Side-chain replacements in a minibinder against obstructor-E-like protein

The starting design is a 69-residue minibinder with three helices. It lays its third helix across strands and loops of the target, protein obstructor-E-like isoform X1 from Portunus trituberculatus (the sequence here may be a single domain). All structures and binding outcomes below are computed, not measured.

Target sequence: MQQPTYPSEFCVRRHGVFADPNEAICNRFHTCKDGFQEGFTDCTAGLHFDPKTGICTWPEAAGRTGCAENPQSCLKNGNFCCDGRQVFTAEGLAVPHPSYVNLDDCQKFYVCLNNLVPQESSCPLGQVFNDKTSLCDYPENVPECKDFYLNNPLFDVLYDDADGDGIRDFGDRRDFTQTSIN

Starting design: QSPLEREFRRILRQLVKENGGVSEALVDQLMAEFRALEEQYEGASDEEFRRIMQMHINYVRVMIELARQ

Predicted structure:
């Protein structure tokens, strides 16, 4: 009487990613190979695993019921929080994922995903976050950050490709702060 | 189909490539979200739509980074 049990508690099928069998745990999925659980992954705080698509997404889009309440509004280090209030443009249109300045690092910024889930992200190398426009921009357009890359060891490497290790493609990158979207 | 949708798809493909690829399900979700955003902002001024579009690119970058393994 030593038949393997299928499906396992975590592995509905032999291969794939599956929701946690505890219906109250909506942010976790398990990776399965050959019927064995290789591990689990928790979605970013505020997101739920959608077993229909195999991705983490918004609770409403995932459509799961019975989930334990577990909203997070602050980064783990406490440096930035989202208050859940909808942000609007001056013309009254909703901004679903507003961006905010990181006062400690000109290249970094924060995003409130769906106004609720705080994330830290970075502008492309060579750019800084422009607080007035909420966009990444060139340092010459952001007075408080104009010298950020000049005093940064990483900036020296970007402008001086003489290390002999590789080619830097500085200045060839288009950024998304251009004045026109064609 | 729209010119903006084509441009967004180009940007999305570049971001996915820079981050080592992501699932097709996420790509499909991000494309659907962009179509909804474009429809929601159809009546906005060009300047306001550009700002929102570029903020949306910030969001897309974050989502791809979160999904990257």
């Amino acid at each position: 009487m030593q038949q393997p049990t299928y499906p396992s508690e975590f592995c509905v099928r032999r291969h794939g990613v599956f929701a946690d069998p505890n219906e109250a745990i909506c942010n976790r999925f398990h990776t399965c190979k050959d019927g064995f659980q290789e591990g689990f992954t928790d979605c970013t705080a505020g997101l739920h695993f959608d077993p229909k698509t195999g991705i983490c997404t918004w609770p409403e889009a995932a459509g799961r019921t019975g989930c334990a309440e577990n909203p997070q509004s602050c980064l783990k280090n406490g440096n930035f929080c989202c208050d859940g209030r909808q942000v609007f443009t001056a013309e009254g249109l909703a901004v679903p994922h507003p961006s905010y300045v990181n006062l400690d690092d000109c290249q970094k910024f924060y995003v409130c995903l769906n106004n609720l889930v705080p994330q830290e992200s970075s502008c492309p190398l060579g750019q800084v976050f422009n607080d007035k426009t909420s966009l990444c921009d060139y340092p010459e357009n952001v007075p408080e950050c104009k010298d950020f890359y000049l005093n940064n060891p990483l900036f020296d490497v970007l402008y001086d490709d003489a290390d002999g290790d590789g080619i830097r493609d500085f200045g060839d990158r288009r950024d998304f702060t251009q004045t026109s979207i064609n | 189909q729209s010119p903006l949708e084509r441009e967004f798809r180009r940007i999305l493909r570049q971001l996915v490539k820079e981050n080592g690829g992501v699932s097709e399900a996420l790509v499909d979700q991000l494309m659907a979200e962009f179509r909804a955003l474009e429809e929601q902002y159809e009546g906005a001024s060009d300047e306001e739509f550009r700002r929102i579009m570029q903020m949306h690119i910030n969001y897309v970058r974050v989502m791809i980074e979160l999904a990257r393994q």

Along binder helix 3, E48 and I52 meet target T89, Q54 and M55 lie against target L135 and S134, and N58 hydrogen-bonds to target S99. Further on, binder Y59, V62 and L66 cover target H97, V111, L113 and Q119. Binder Y41 reaches target L93 from a loop, while helix 1 touches the target's C-terminal stretch.

Binder Q29, in helix 2, hydrogen-bonds to target T57. What does Q29->N do?

Result: Predicted affinity stays about the same. The shorter amide loses its partner, the binder shifts, and its N58 gains a hydrogen bond to the backbone of target S134. The lost bond seems dispensable or compensated.

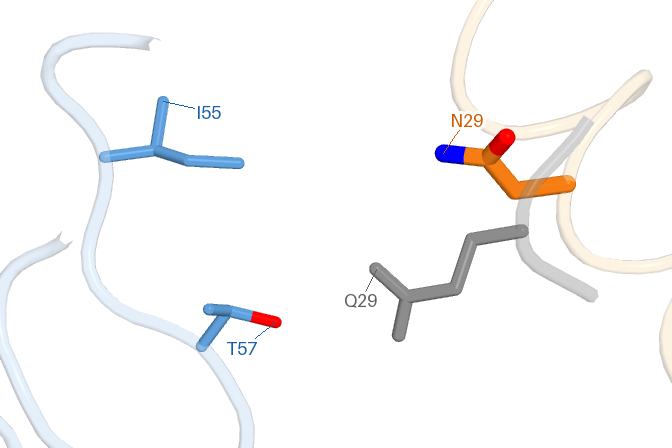
Q29->N with target I55 and T57, the old side chain in gray, the new one in orange and target residues in blue. Throughout, dashed lines are the polar contacts of just the one model drawn; the text follows the consensus of the predictions, so the two can differ.

Binder E18, in helix 1, has no lasting contact with the target. How does E18->P fare?

Result: The mutant ranks about level with the start. Proline makes no steady contact either. As the binder moves, its N58 gains a hydrogen bond to the backbone of target S134 and its E48 loses one to target T89, perhaps an even trade.

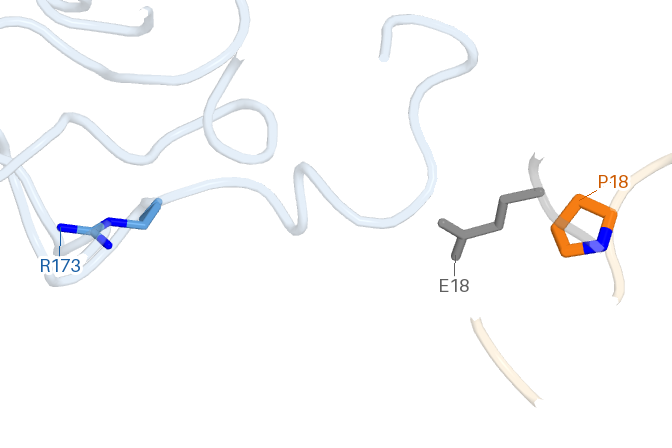
E18->P, shown with target R173.

Binder Y59, in helix 3, rests against target H97 and L113. What follows from Y59->H?

Result: Predicted affinity falls. The mutant cannot be placed reliably on the target, but a smaller, more polar ring probably covers this patch less well.

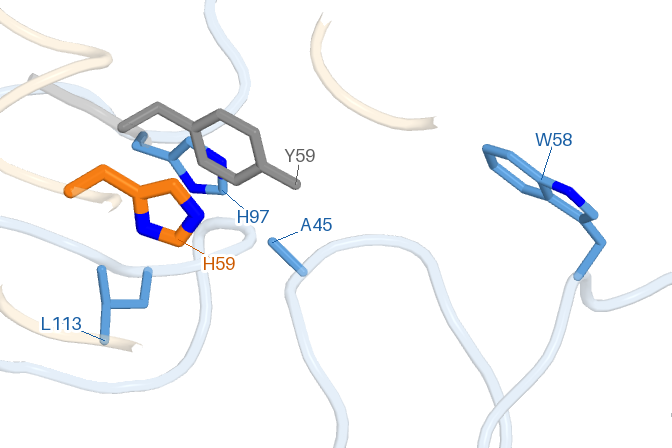
Y59->H with target A45, W58, H97 and L113.

Binder S45 sits in a loop without a regular target partner. Does S45->D matter?

Result: The ranking hardly moves. The binder shifts, and the aspartate lies near the likewise negative target E91, apparently at little cost.

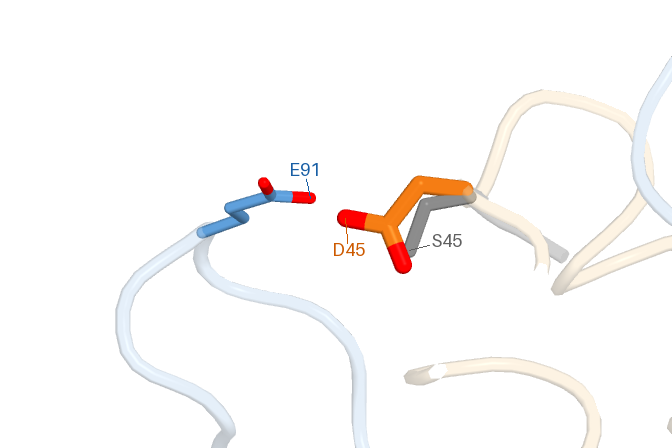
S45->D with target E91, the old binder overlaid on the new pose.

Binder L15, in helix 1, does not engage the target consistently. What comes of L15->I?

Result: Binding is expected to be much the same. Isoleucine also stays out of the interface, although a shift brings binder M63 against target L113.

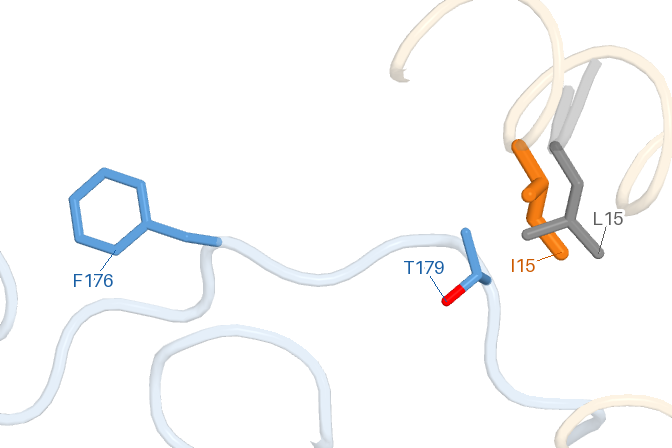
L15->I with target F176 and T179.

In binder helix 3, V62 nestles among target V111, L113 and Q119, and L66 also touches target Q119. What happens with V62->L and L66->R together?

Result: The pair is predicted to weaken binding, and no dependable bound arrangement emerges. Leucine may crowd a snug site, or arginine may spoil the packing beside it; their effects cannot be separated.

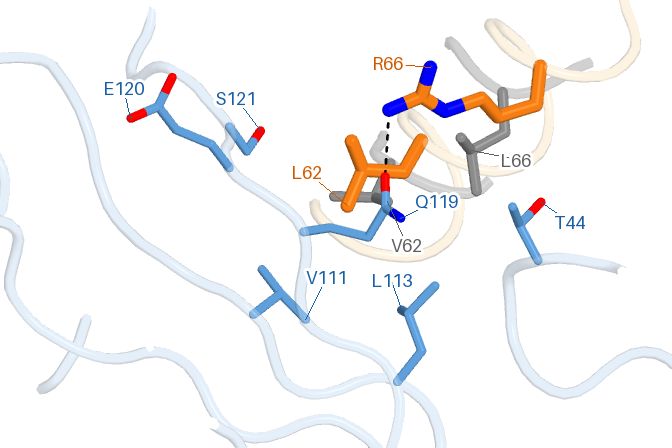
V62->L and L66->R with target V111, L113, Q119 and nearby residues.

Binder Q40, in helix 2, grazes target A94, and binder I52, in helix 3, leans on target T89. How does Q40->V with I52->Y compare?

Result: This mutant ranks worse, and its placement is uncertain. Tyrosine may be too bulky beside the target loop, though the valine could also be responsible.

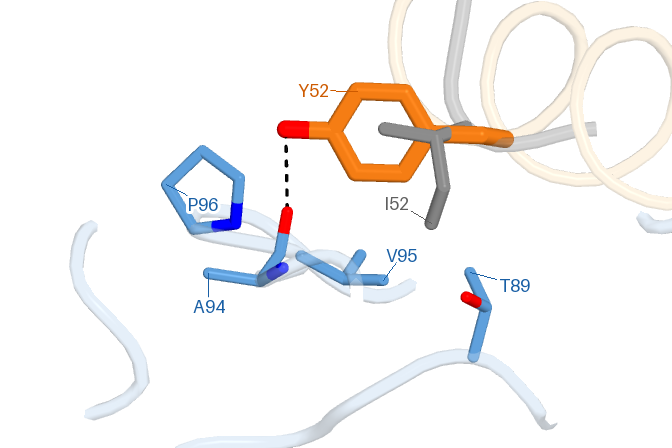
I52->Y with target T89, A94, V95 and P96.

Back at binder Y59, whose ring meets target H97 and L113, what does Y59->Q do?

Result: The mutant is expected to be a weaker binder, with no clear docking position. Since histidine and glutamine both fall short, the site probably favors tyrosine's broad ring over smaller polar groups.

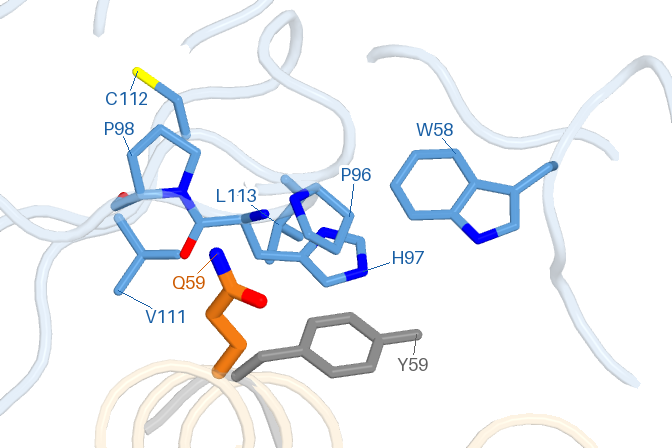
Y59->Q overlaid on the earlier pose, with target H97, L113 and their neighbors.

Binder R50, in helix 3, only brushes target I181. What is the effect of R50->K?

Result: Predicted affinity rises, and this mutant replaces the start as the best design so far. Lysine keeps the charge and merely skims target N182, so its own contacts do not explain the gain.

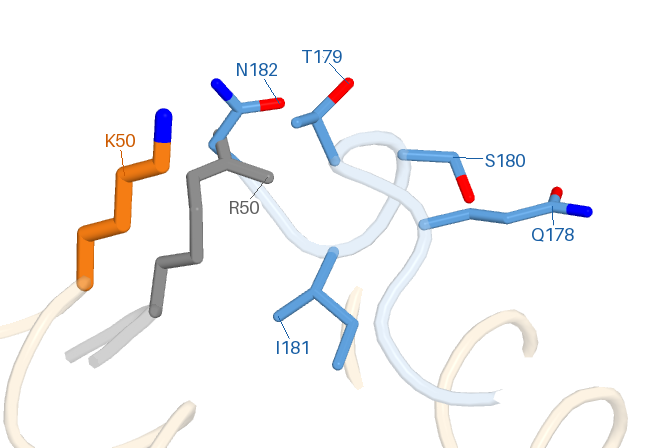
R50->K with target residues Q178 through N182.

With K50 carried forward, binder loop residue Y41 touches target L93 and hydrogen-bonds to the backbone of target A94, while binder I57, in helix 3, meets target I181. What do Y41->F and I57->L do together?

Result: They are predicted to weaken binding. Phenylalanine still meets target L93 but lacks the hydroxyl for the backbone bond, and leucine only grazes target F170. The binder shifts, its I11 leaving target I181 and its S45 and E65 losing hydrogen bonds to target E91 and S121. The missing hydroxyl is a plausible cause, but is not tested alone.

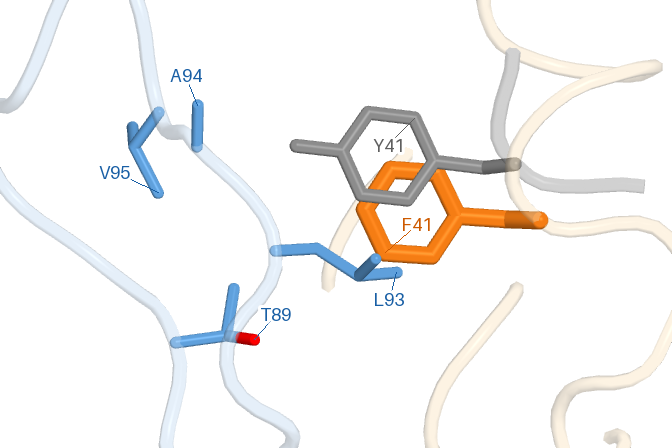
Y41->F with target T89, L93, A94 and V95.

In the best design so far, binder loop residue S45 hydrogen-bonds to target E91 through both backbone and side chain. How does S45->Y fare?

Result: Predicted affinity falls sharply, and the bound position is unresolved. Aspartate was tolerated here in the starting design, so the ring's bulk is a likelier problem than the loss of serine itself.

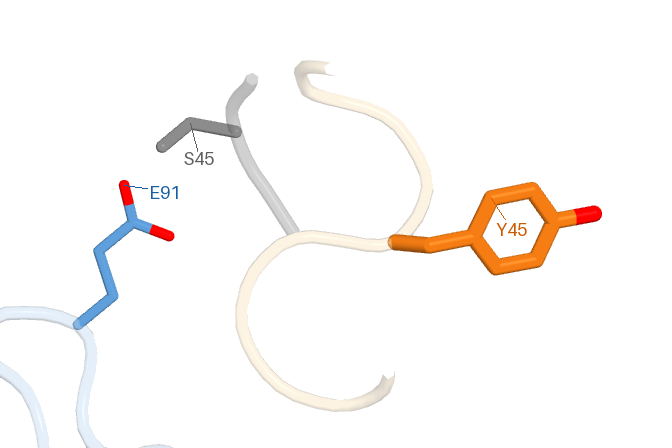
S45->Y overlaid on the earlier pose, with target E91.

Binder R10, in helix 1, hydrogen-bonds to target Q178 and S180. What follows from R10->S?

Result: Predicted affinity is essentially unchanged. Serine holds no steady contact, and the binder resettles with its L4 and E7 on target F176. Binder I11 trades target I181 for F170, and binder M55 leaves target S134. Helix 1 contacts appear interchangeable.

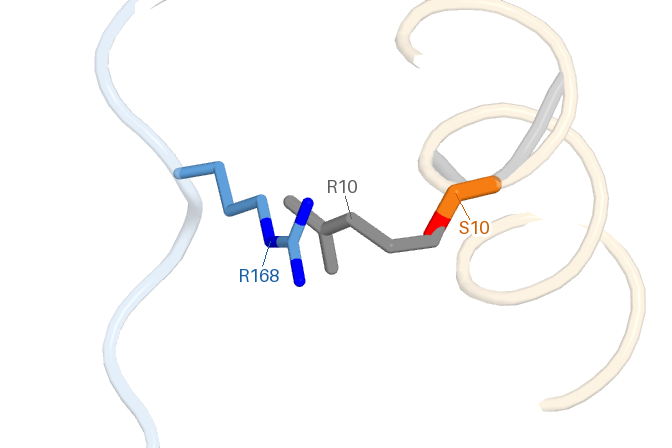
R10->S with target R168, the old binder overlaid on the new pose.

Binder M63, in helix 3, lies against target L113. What does M63->R do?

Result: The mutant ranks worse. Arginine finds no lasting partner, suggesting that a charge suits this nonpolar spot poorly. Binder R51 gains a salt bridge to target E91, but binder S45 loses its hydrogen bond there and binder E48 parts from target T89.

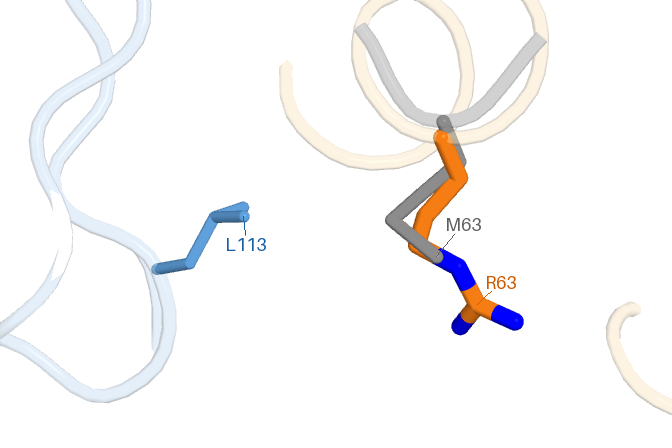
M63->R with target L113.

Binder E65, late in helix 3, hydrogen-bonds to target S121. What happens when E65->R reverses its charge?

Result: The replacement is predicted to strengthen binding and joins K50 in the best design so far. Arginine hydrogen-bonds to the backbone of target E120, and a positive charge may suit that acidic neighbor. The binder shifts, bringing its L37 onto target P96, while its I11, S45 and I52 lose contacts with target I181, E91 and T89, respectively.

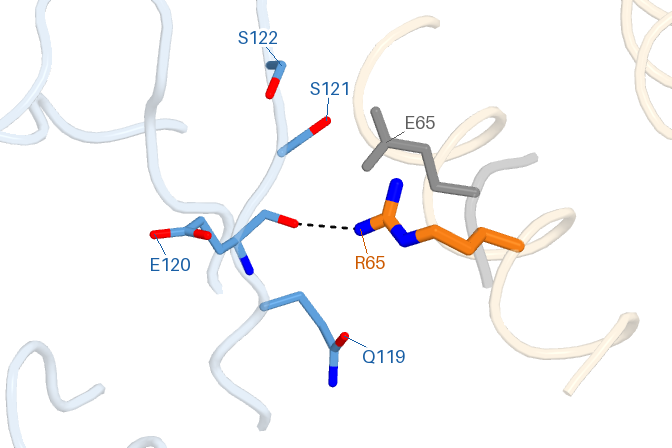
E65->R with target Q119, E120, S121 and S122.

Binder N19, in helix 1, has no stable target contact. Does N19->Q change anything?

Result: The mutant ranks about the same and is not kept. The longer amide finds no partner either.

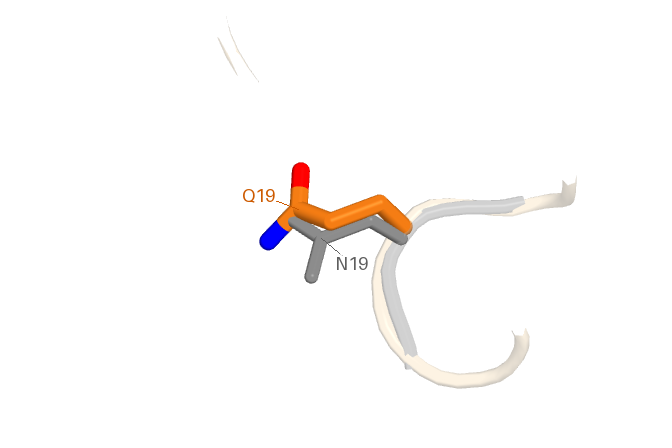
N19->Q, the old binder overlaid on the new pose, with no target residue near enough to draw.

In binder helix 3, R51 rests on target T133, and M63 now only skims target L113. What comes of R51->Y with M63->W?

Result: This mutant is expected to be a far weaker binder, and its complex cannot be modeled with confidence. Either large ring might crowd the interface, and losing a positive charge near target E91 could contribute.

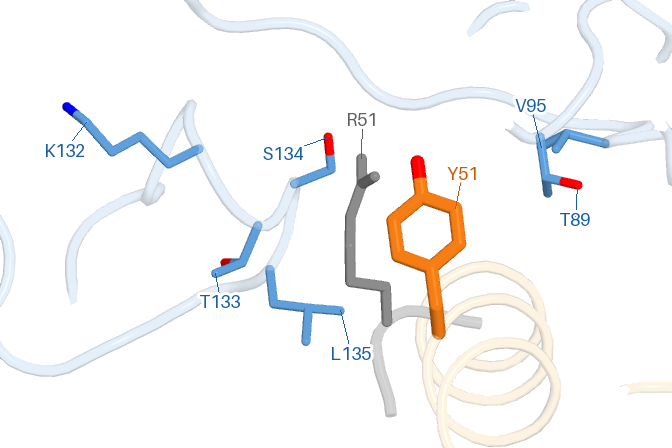
R51->Y with target T133, S134, L135 and nearby residues.

Also in binder helix 3, I52 now touches target V95, and M55 meets target S134. How does I52->L with M55->I compare?

Result: Predicted affinity rises greatly, and both replacements are kept. Leucine spans target T89, L93 and V95, while isoleucine touches target V95 as well as S134. As the binder shifts, its A44 meets target L93, its R51 forms a salt bridge with target E91, and its M63 takes over target L113 from binder V62. Closer nonpolar packing around target V95 probably helps, though neither replacement can be credited alone.

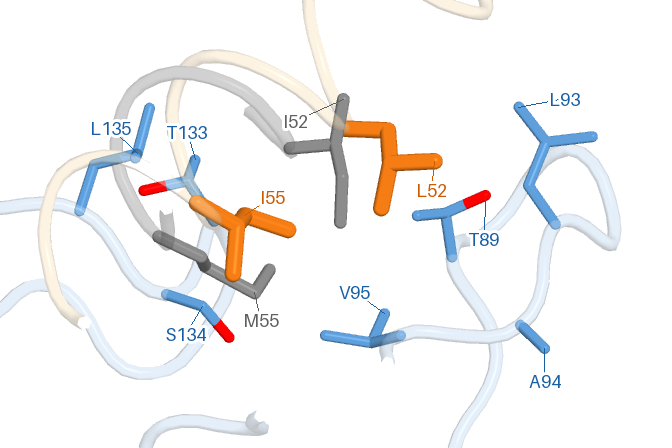
I52->L and M55->I with target T89, L93, V95, S134 and their neighbors.

The best design overall carries R50->K, I52->L, M55->I and E65->R. It ranks far better than the start, and its interface is predicted with confidence.

Final design: QSPLEREFRRILRQLVKENGGVSEALVDQLMAEFRALEEQYEGASDEEFKRLMQIHINYVRVMIRLARQ

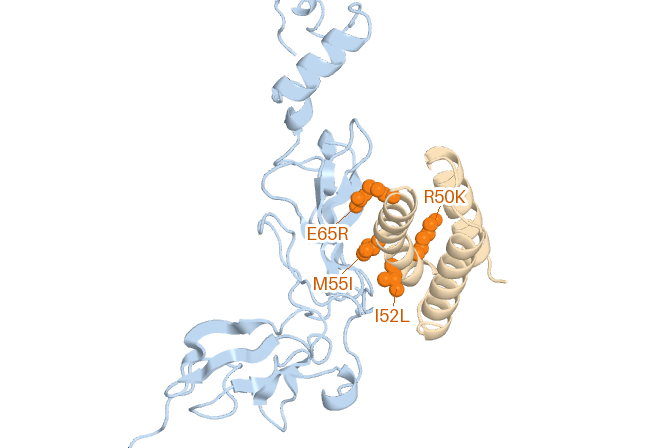
The final complex, target in pale blue and binder in pale orange, with side chains that differ from the start as orange spheres.

The predictions favor an interface carried by binder helix 3. They prefer the aliphatic pair L52 and I55 around target V95, tyrosine at binder position 59 against target H97 and L113, and methionine over arginine at 63. Binder V62 and L66 continue the nonpolar face toward target Q119. Polar support comes from binder N58 bonding to target S99 and the S134 backbone, binder Y41 to the target A94 backbone, and binder R51 to target E91, though none is varied alone. Arginine is favored at binder position 65, beside target E120, and lysine at 50 for reasons that remain unclear.

The predictions argue against smaller polar residues at binder position 59 and a bulky ring at 45. Less certainly, since the replacements come in pairs, they disfavor aromatics at 51, 52 and 63, larger side chains at 62 and 66, and losing the hydroxyl at 41. The single replacements tried in binder helices 1 and 2 leave predicted affinity about where it was.